# A nanobody against a Porcincola intestinalis glutaredoxin, mutation by mutation

A surface that mixes acidic side chains, tyrosine rings, prolines and exposed loop backbone poses an awkward chemical problem. Its nonpolar parts offer something to pack against, but any polar group that a binder covers loses contact with water and needs a new partner. The target here, a glutaredoxin from Porcincola intestinalis, presents such a surface.

Target sequence: MKQVKAFILSGCPYCKKARLAYNELCENNASYREVPVDWILEDQQPDIADQYDYYYTPTMYVDEQKVYESHPGQTYEEIRDEVEKVLKAALA

Starting nanobody: EVQLVESGGGVVQPGGSLRLSCVASRIILSLVDVAWYRQTPGNQRDWLATIYTDGSTKYADSVKGRFTVSRDNAKNTVYLQMNSLRPEDTALYYCRDLGFQYWGQGTLVTVSS

Structure prediction before any mutation:
Amino acid sequence: MKQVKAFILSGCPYCKKARLAYNELCENNASYREVPVDWILEDQQPDIADQYDYYYTPTMYVDEQKVYESHPGQTYEEIRDEVEKVLKAALA
Amino acid sequence: EVQLVESGGGVVQPGGSLRLSCVASRIILSLVDVAWYRQTPGNQRDWLATIYTDGSTKYADSVKGRFTVSRDNAKNTVYLQMNSLRPEDTALYYCRDLGFQYWGQGTLVTVSS
Repeated sequence: MKQVKAFILSGCPYCKKARLAYNELCENNASYREVPVDWILEDQQPDIADQYDYYYTPTMYVDEQKVYESHPGQTYEEIRDEVEKVLKAALA
Repeated sequence: EVQLVESGGGVVQPGGSLRLSCVASRIILSLVDVAWYRQTPGNQRDWLATIYTDGSTKYADSVKGRFTVSRDNAKNTVYLQMNSLRPEDTALYYCRDLGFQYWGQGTLVTVSS
């Protein structure tokens, strides 16, 4: 089982939606809850975030490979689909 | 469209000072946290400093004591005062709003003897 690193910012509305989507997905599928997800606050750990090649949060890596990076204008449903792709990639 | 524009970069000798500006249009900078970064070719960006909406600040260890971030809300501007500059400070410097995540185009700082 692969590890997920999810980079977020404290004041980011897309990050809030990603956390809500993650919770929804895990409530509806117990296998997703088994995926180890490390939620990394960029603003608290900028030295870790600086090692990764992203510009927008949330950004999610599966075993150090970027699977999802946000962009402005994403809907909740789009974010949920991307988070599900990340969880599926980690289970594969 | 939302725009962040950095200015104030240039060429300076080691030990010198520069003041960078980040001016925003169509976004009110006093309502978001703002951060400064720098980047050299072929490397990932480095976080330098953040000024929060409450006025508090945080700095990377590499610039603490030399760089100061400040805000002028009347001008919708965030500043980065850079003192005691070193050749390793040579980089493209960016501001970023941490709420809506707009980035500026960058302003080049070159420190050379």

Numbering runs sequentially along each chain and follows no antibody scheme. Every mutation is in the binder, and each round is compared with the parent sequence, meaning the best design so far. All structures and effects described here are predictions from a model, and none has been checked by experiment.

## Round 1: Q101L

The binder is changed by Q101L, and the predicted result is weaker binding. Leucine replaces a polar amide in CDR3, the third binding loop, with a hydrocarbon branch. Neither the starting design nor the variant docks in a reliable orientation, so contacts cannot explain the loss. Q101 stays.

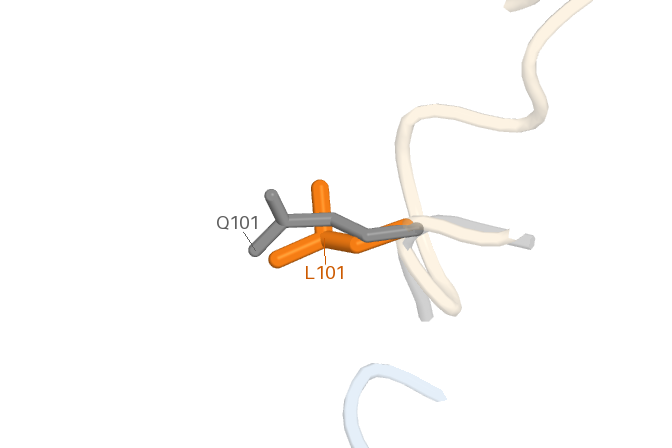
Q101L, with the old binder laid onto the new pose and no target residue near enough to draw; close-ups show the old side chain gray, the new one orange and target residues blue. Each close-up shows one of several predicted models, with close polar atoms joined by dashes; the text follows the consensus of the predictions, so the two can differ.

## Round 2: G99F and Q101I

For G99F together with Q101I, the computed binding is weaker. Both add hydrophobic bulk to CDR3, and the first also removes glycine's backbone freedom. The docking remains uncertain, and neither mutation can be blamed individually. Both are dropped.

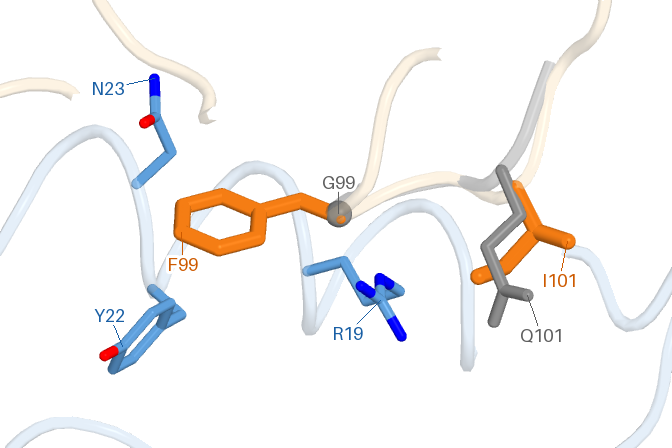
G99F and Q101I with target R19, Y22 and N23, the old binder laid onto the new pose.

## Round 3: Q101Y

Placed in the parent sequence, Q101Y shifts predicted binding unfavorably. Tyrosine keeps a hydrogen-bonding group but mounts it on a large, rigid ring. With still no trustworthy pose to inspect, we can say only that no replacement so far improves on glutamine, which remains.

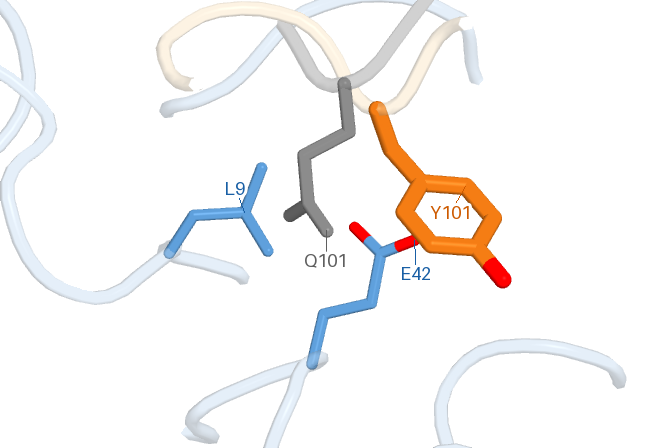
Q101Y with target L9 and E42, the old binder laid onto the new pose.

## Round 4: F100W

F100W is predicted to be favorable for binding. Where the phenylalanine version has no dependable pose, the new CDR3 tryptophan rests against target P13 and Y14. Proline and tyrosine rings are good partners for an aromatic face, and the broader indole plausibly covers enough of them to settle the binder in one orientation. W100 enters the parent sequence.

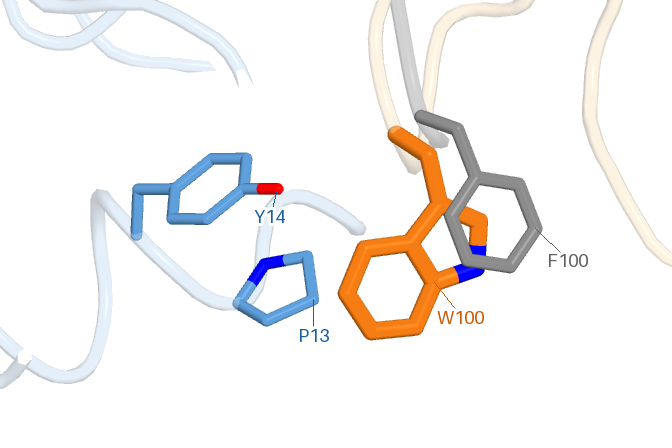
F100W with target P13 and Y14.

## Round 5: R96K

With R96K, predicted binding worsens sharply. In the parent sequence, this CDR3 arginine forms a salt bridge with target E42 and a hydrogen bond to the backbone of target Y55. With lysine, the model can no longer place the binder with confidence.

Positive charge alone therefore seems insufficient. Arginine reaches farther, and its flat guanidinium group donates hydrogen bonds in several directions, which may let it serve both partners at once. R96 is retained.

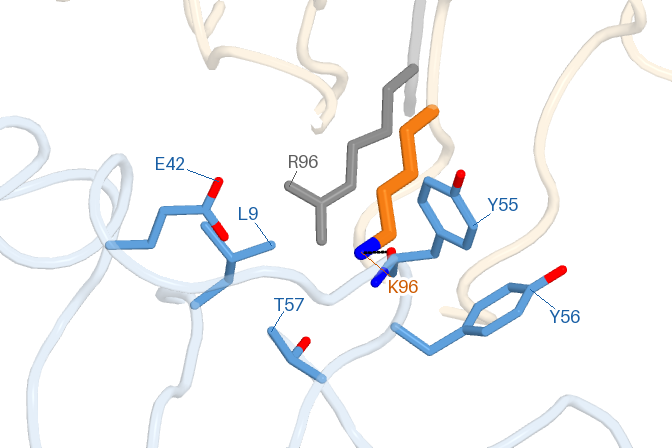
R96K with target L9, E42, Y55, Y56 and T57.

## Round 6: G99Y

For the binder carrying G99Y, predicted association is favored over that of the parent sequence. The CDR3 glycine only grazes target G11, C12 and P13, whereas tyrosine packs against G11 and P13. Elsewhere, binder R45 gains a hydrogen bond to target Y54.

Since target G11 has no side chain, a ring can approach its backbone closely, and tyrosine probably fills space that was empty. The related G99F in round 2 came with another mutation and without W100, so it cannot tell us whether the hydroxyl matters. Y99 is carried forward.

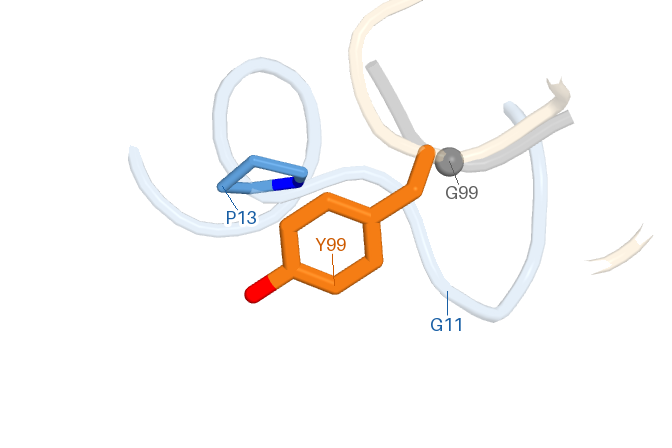
G99Y with target G11 and P13.

## Round 7: Y102V

Changing the binder by Y102V impairs predicted binding. The CDR3 tyrosine lies against target P72, while valine makes no lasting contact, presumably because it is too short. Farther away, binder Q44 gains a hydrogen bond to the backbone of target D53, and binder K58 loses one to the backbone of target D43, so the effect may not be purely local. Y102 stays.

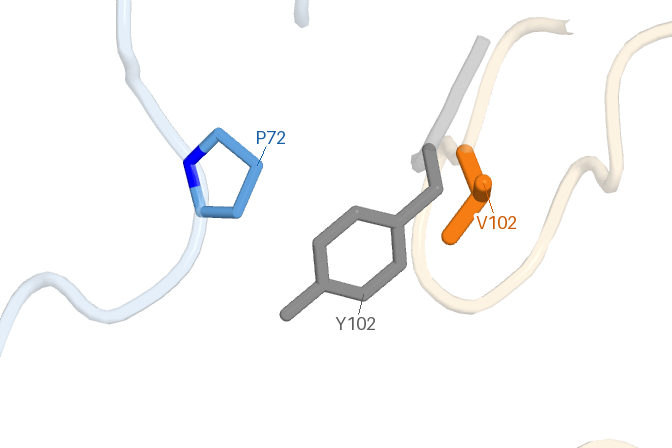
Y102V with target P72.

## Round 8: L98V

The computed binding for L98V is much weaker. The CDR3 leucine packs against target L9, and with valine the pose becomes unreliable. Valine is also hydrophobic, but it is shorter and branches next to the backbone. It may fail to reach L9, or may disturb the loop that presents the neighboring aromatic residues. L98 is kept.

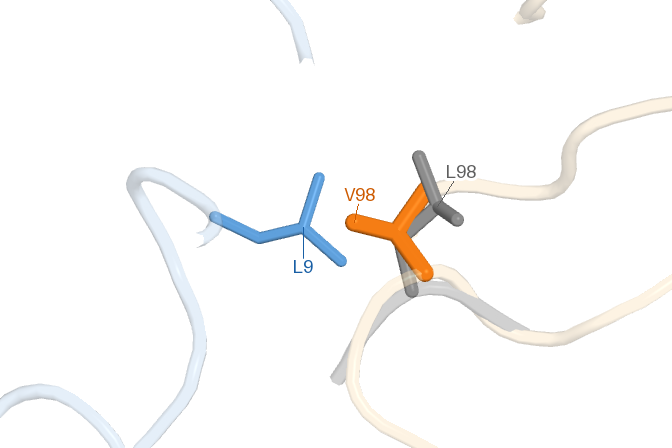
L98V with target L9, the variant laid onto the earlier design's pose.

## Round 9: R96F

Introducing R96F shifts predicted binding strongly for the worse. Phenylalanine can reproduce neither the salt bridge to target E42 nor the hydrogen bond to the target's Y55 backbone, and no credible pose remains. A nonpolar ring here would probably shield those groups from water without offering them a partner. The mutation is discarded.

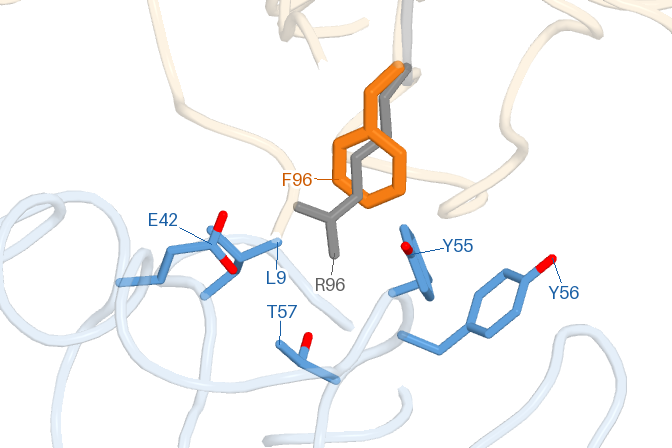
R96F with target L9, E42, Y55, Y56 and T57, the variant laid onto the earlier design's pose.

## Round 10: L31D

L31D is favorable for modelled binding. Neither leucine nor aspartate at this CDR1 position touches the target consistently, so contacts do not explain the gain. Aspartate may suit a water-facing position or influence the loop's shape, but that is conjecture. D31 joins the parent sequence.

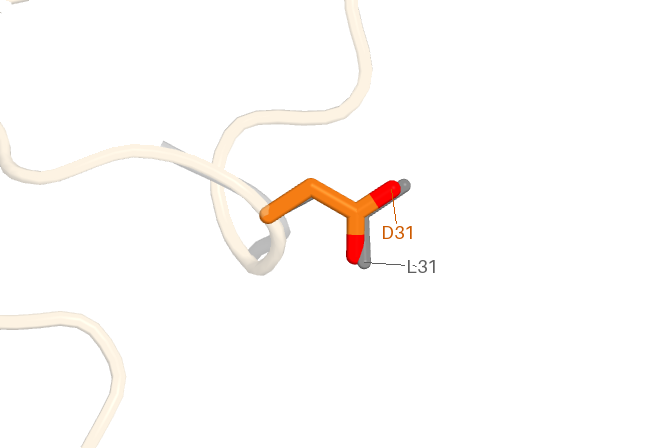
L31D, with no target residue near enough to draw.

## Round 11: I28T

With I28T, predicted binding holds about steady. Threonine keeps isoleucine's branching and adds polarity, at a CDR1 position where neither engages the target. Binder Q44 loses its packing against target Y52, at little apparent cost. With no clear gain, the parent sequence keeps I28.

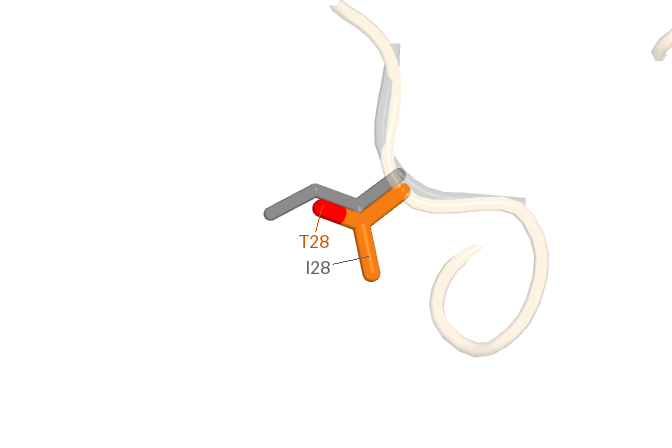
I28T, with no target residue near enough to draw.

## Round 12: R96W

For the binder carrying R96W, predicted association is heavily disfavored relative to the parent sequence. Arginine's links to target E42 and the Y55 backbone give way to an uncertain pose. Tryptophan has a hydrogen-bond donor, but it is bulky and uncharged. Taken with lysine and phenylalanine, this suggests that the position needs charge and donor geometry together. R96 stays.

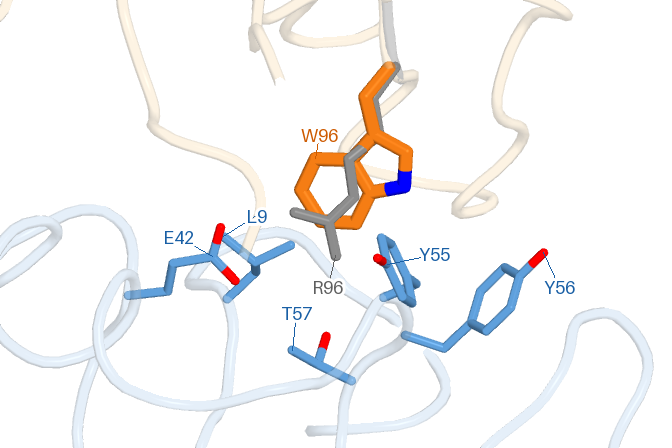
R96W with target L9, E42, Y55, Y56 and T57, the variant laid onto the earlier design's pose.

## Round 13: T57K

The binder is changed by T57K, with essentially no net effect on predicted binding. This CDR2 position makes no sustained contact as threonine or lysine, so the added charge finds no partner despite the target's acidic residues. Binder R45 loses a hydrogen bond to the backbone of target A49, seemingly without much consequence. The mutation is not adopted.

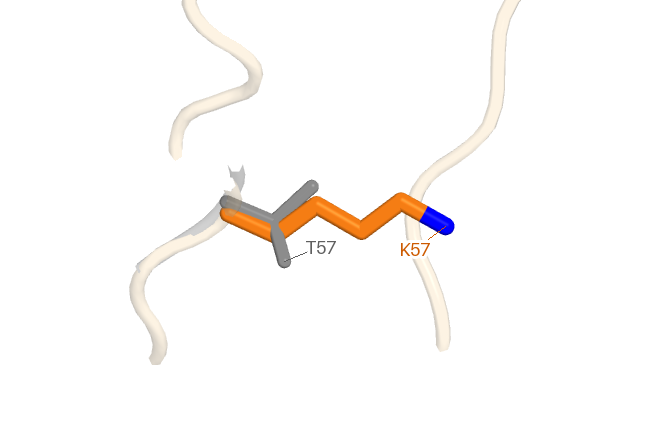
Binder T57K, with no target residue near enough to draw.

## Round 14: R96I and L98Y

Computed binding for R96I with L98Y is far weaker. Isoleucine removes the group that bonds to target E42 and the Y55 backbone, while tyrosine puts a larger ring where leucine meets target L9. The variant has no well-defined pose. Losing arginine could suffice, judging from earlier rounds, so the effect of L98Y itself is unknown. Both are rejected.

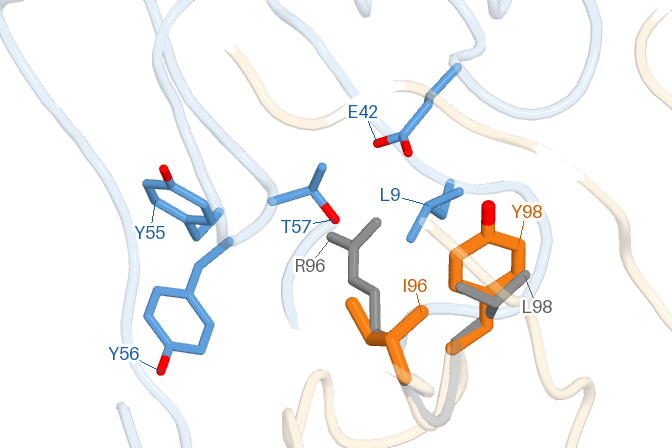
R96I and L98Y with target L9, E42, Y55, Y56 and T57, the variant laid onto the earlier design's pose.

## Round 15: Y102F

Placed in the parent sequence, Y102F leaves predicted binding roughly where it was. Phenylalanine packs against target P72 just as tyrosine does. Set beside the loss with valine, this suggests that the ring does the work and the hydroxyl is dispensable. Y102 remains.

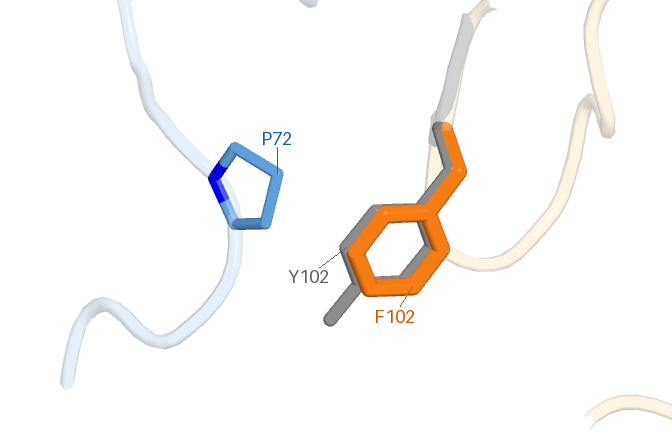
Y102F with target P72.

## Round 16: D33N and Y52T

The pair D33N and Y52T is predicted to be favorable for binding. The first removes a negative charge from CDR1, without steady target contact before or after. The second replaces a CDR2 tyrosine that only brushes target D43 with a threonine that makes no persistent contact. Meanwhile, binder Q101 gains packing against target L9.

Less negative charge may suit this acidic surface, or the smaller side chain may let the binder settle differently. The two mutations cannot be credited separately, and both are kept.

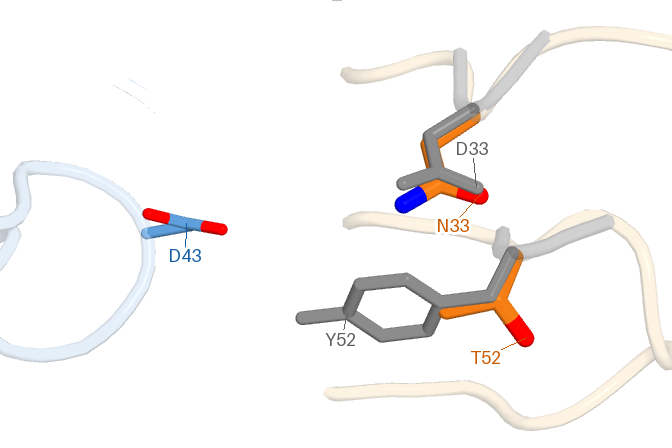
Binder D33N and Y52T with target D43.

## The final design

The best design overall carries L31D, D33N, Y52T, G99Y and F100W. It has a confidently modelled interface and is predicted to bind far better than the start.

Final sequence: EVQLVESGGGVVQPGGSLRLSCVASRIILSDVNVAWYRQTPGNQRDWLATITTDGSTKYADSVKGRFTVSRDNAKNTVYLQMNSLRPEDTALYYCRDLYWQYWGQGTLVTVSS

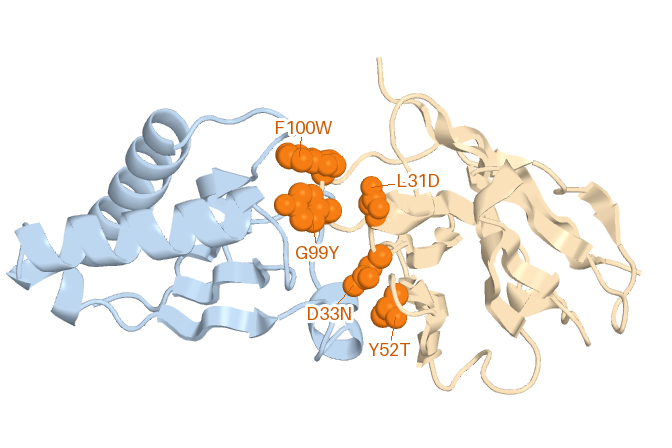
The whole final complex, with the target pale blue, the binder pale orange and side chains that differ from the start as orange spheres.

## What this target wants from a binder

The predictions favor an interface built on CDR3, with arginine at binder position 96 linking target E42 and the Y55 backbone. Around it they favor leucine at 98 against target L9, tyrosine at 99 against G11 and P13, tryptophan at 100 against P13 and Y14, and tyrosine or phenylalanine at 102 against P72. In the final model, binder Q101 packs against target L9, Y56 and T57 and hydrogen-bonds to both the side chain and backbone of that threonine. This may explain why glutamine suits the position, although its replacements were tried only before a reliable pose emerged.

The modelled interface also relies on framework residues, none of which was mutated. Binder R45 forms a salt bridge with target E42 and hydrogen bonds to the backbone of A49, Y52 and Y54. Binder Y37 hydrogen-bonds to target E42, and binder Q39 to target Y55. Binder W47 packs against target P46, and binder W103 against target Y55 and Y56. Binder D46 sits near the like charge of target D50, a possible liability that remains untested.

Away from the contacts, the predictions favor aspartate at binder position 31 and the pairing of asparagine at 33 with threonine at 52, for uncertain reasons. They argue against shrinking position 98 or 102 to valine and, most consistently, against replacing R96, even with lysine.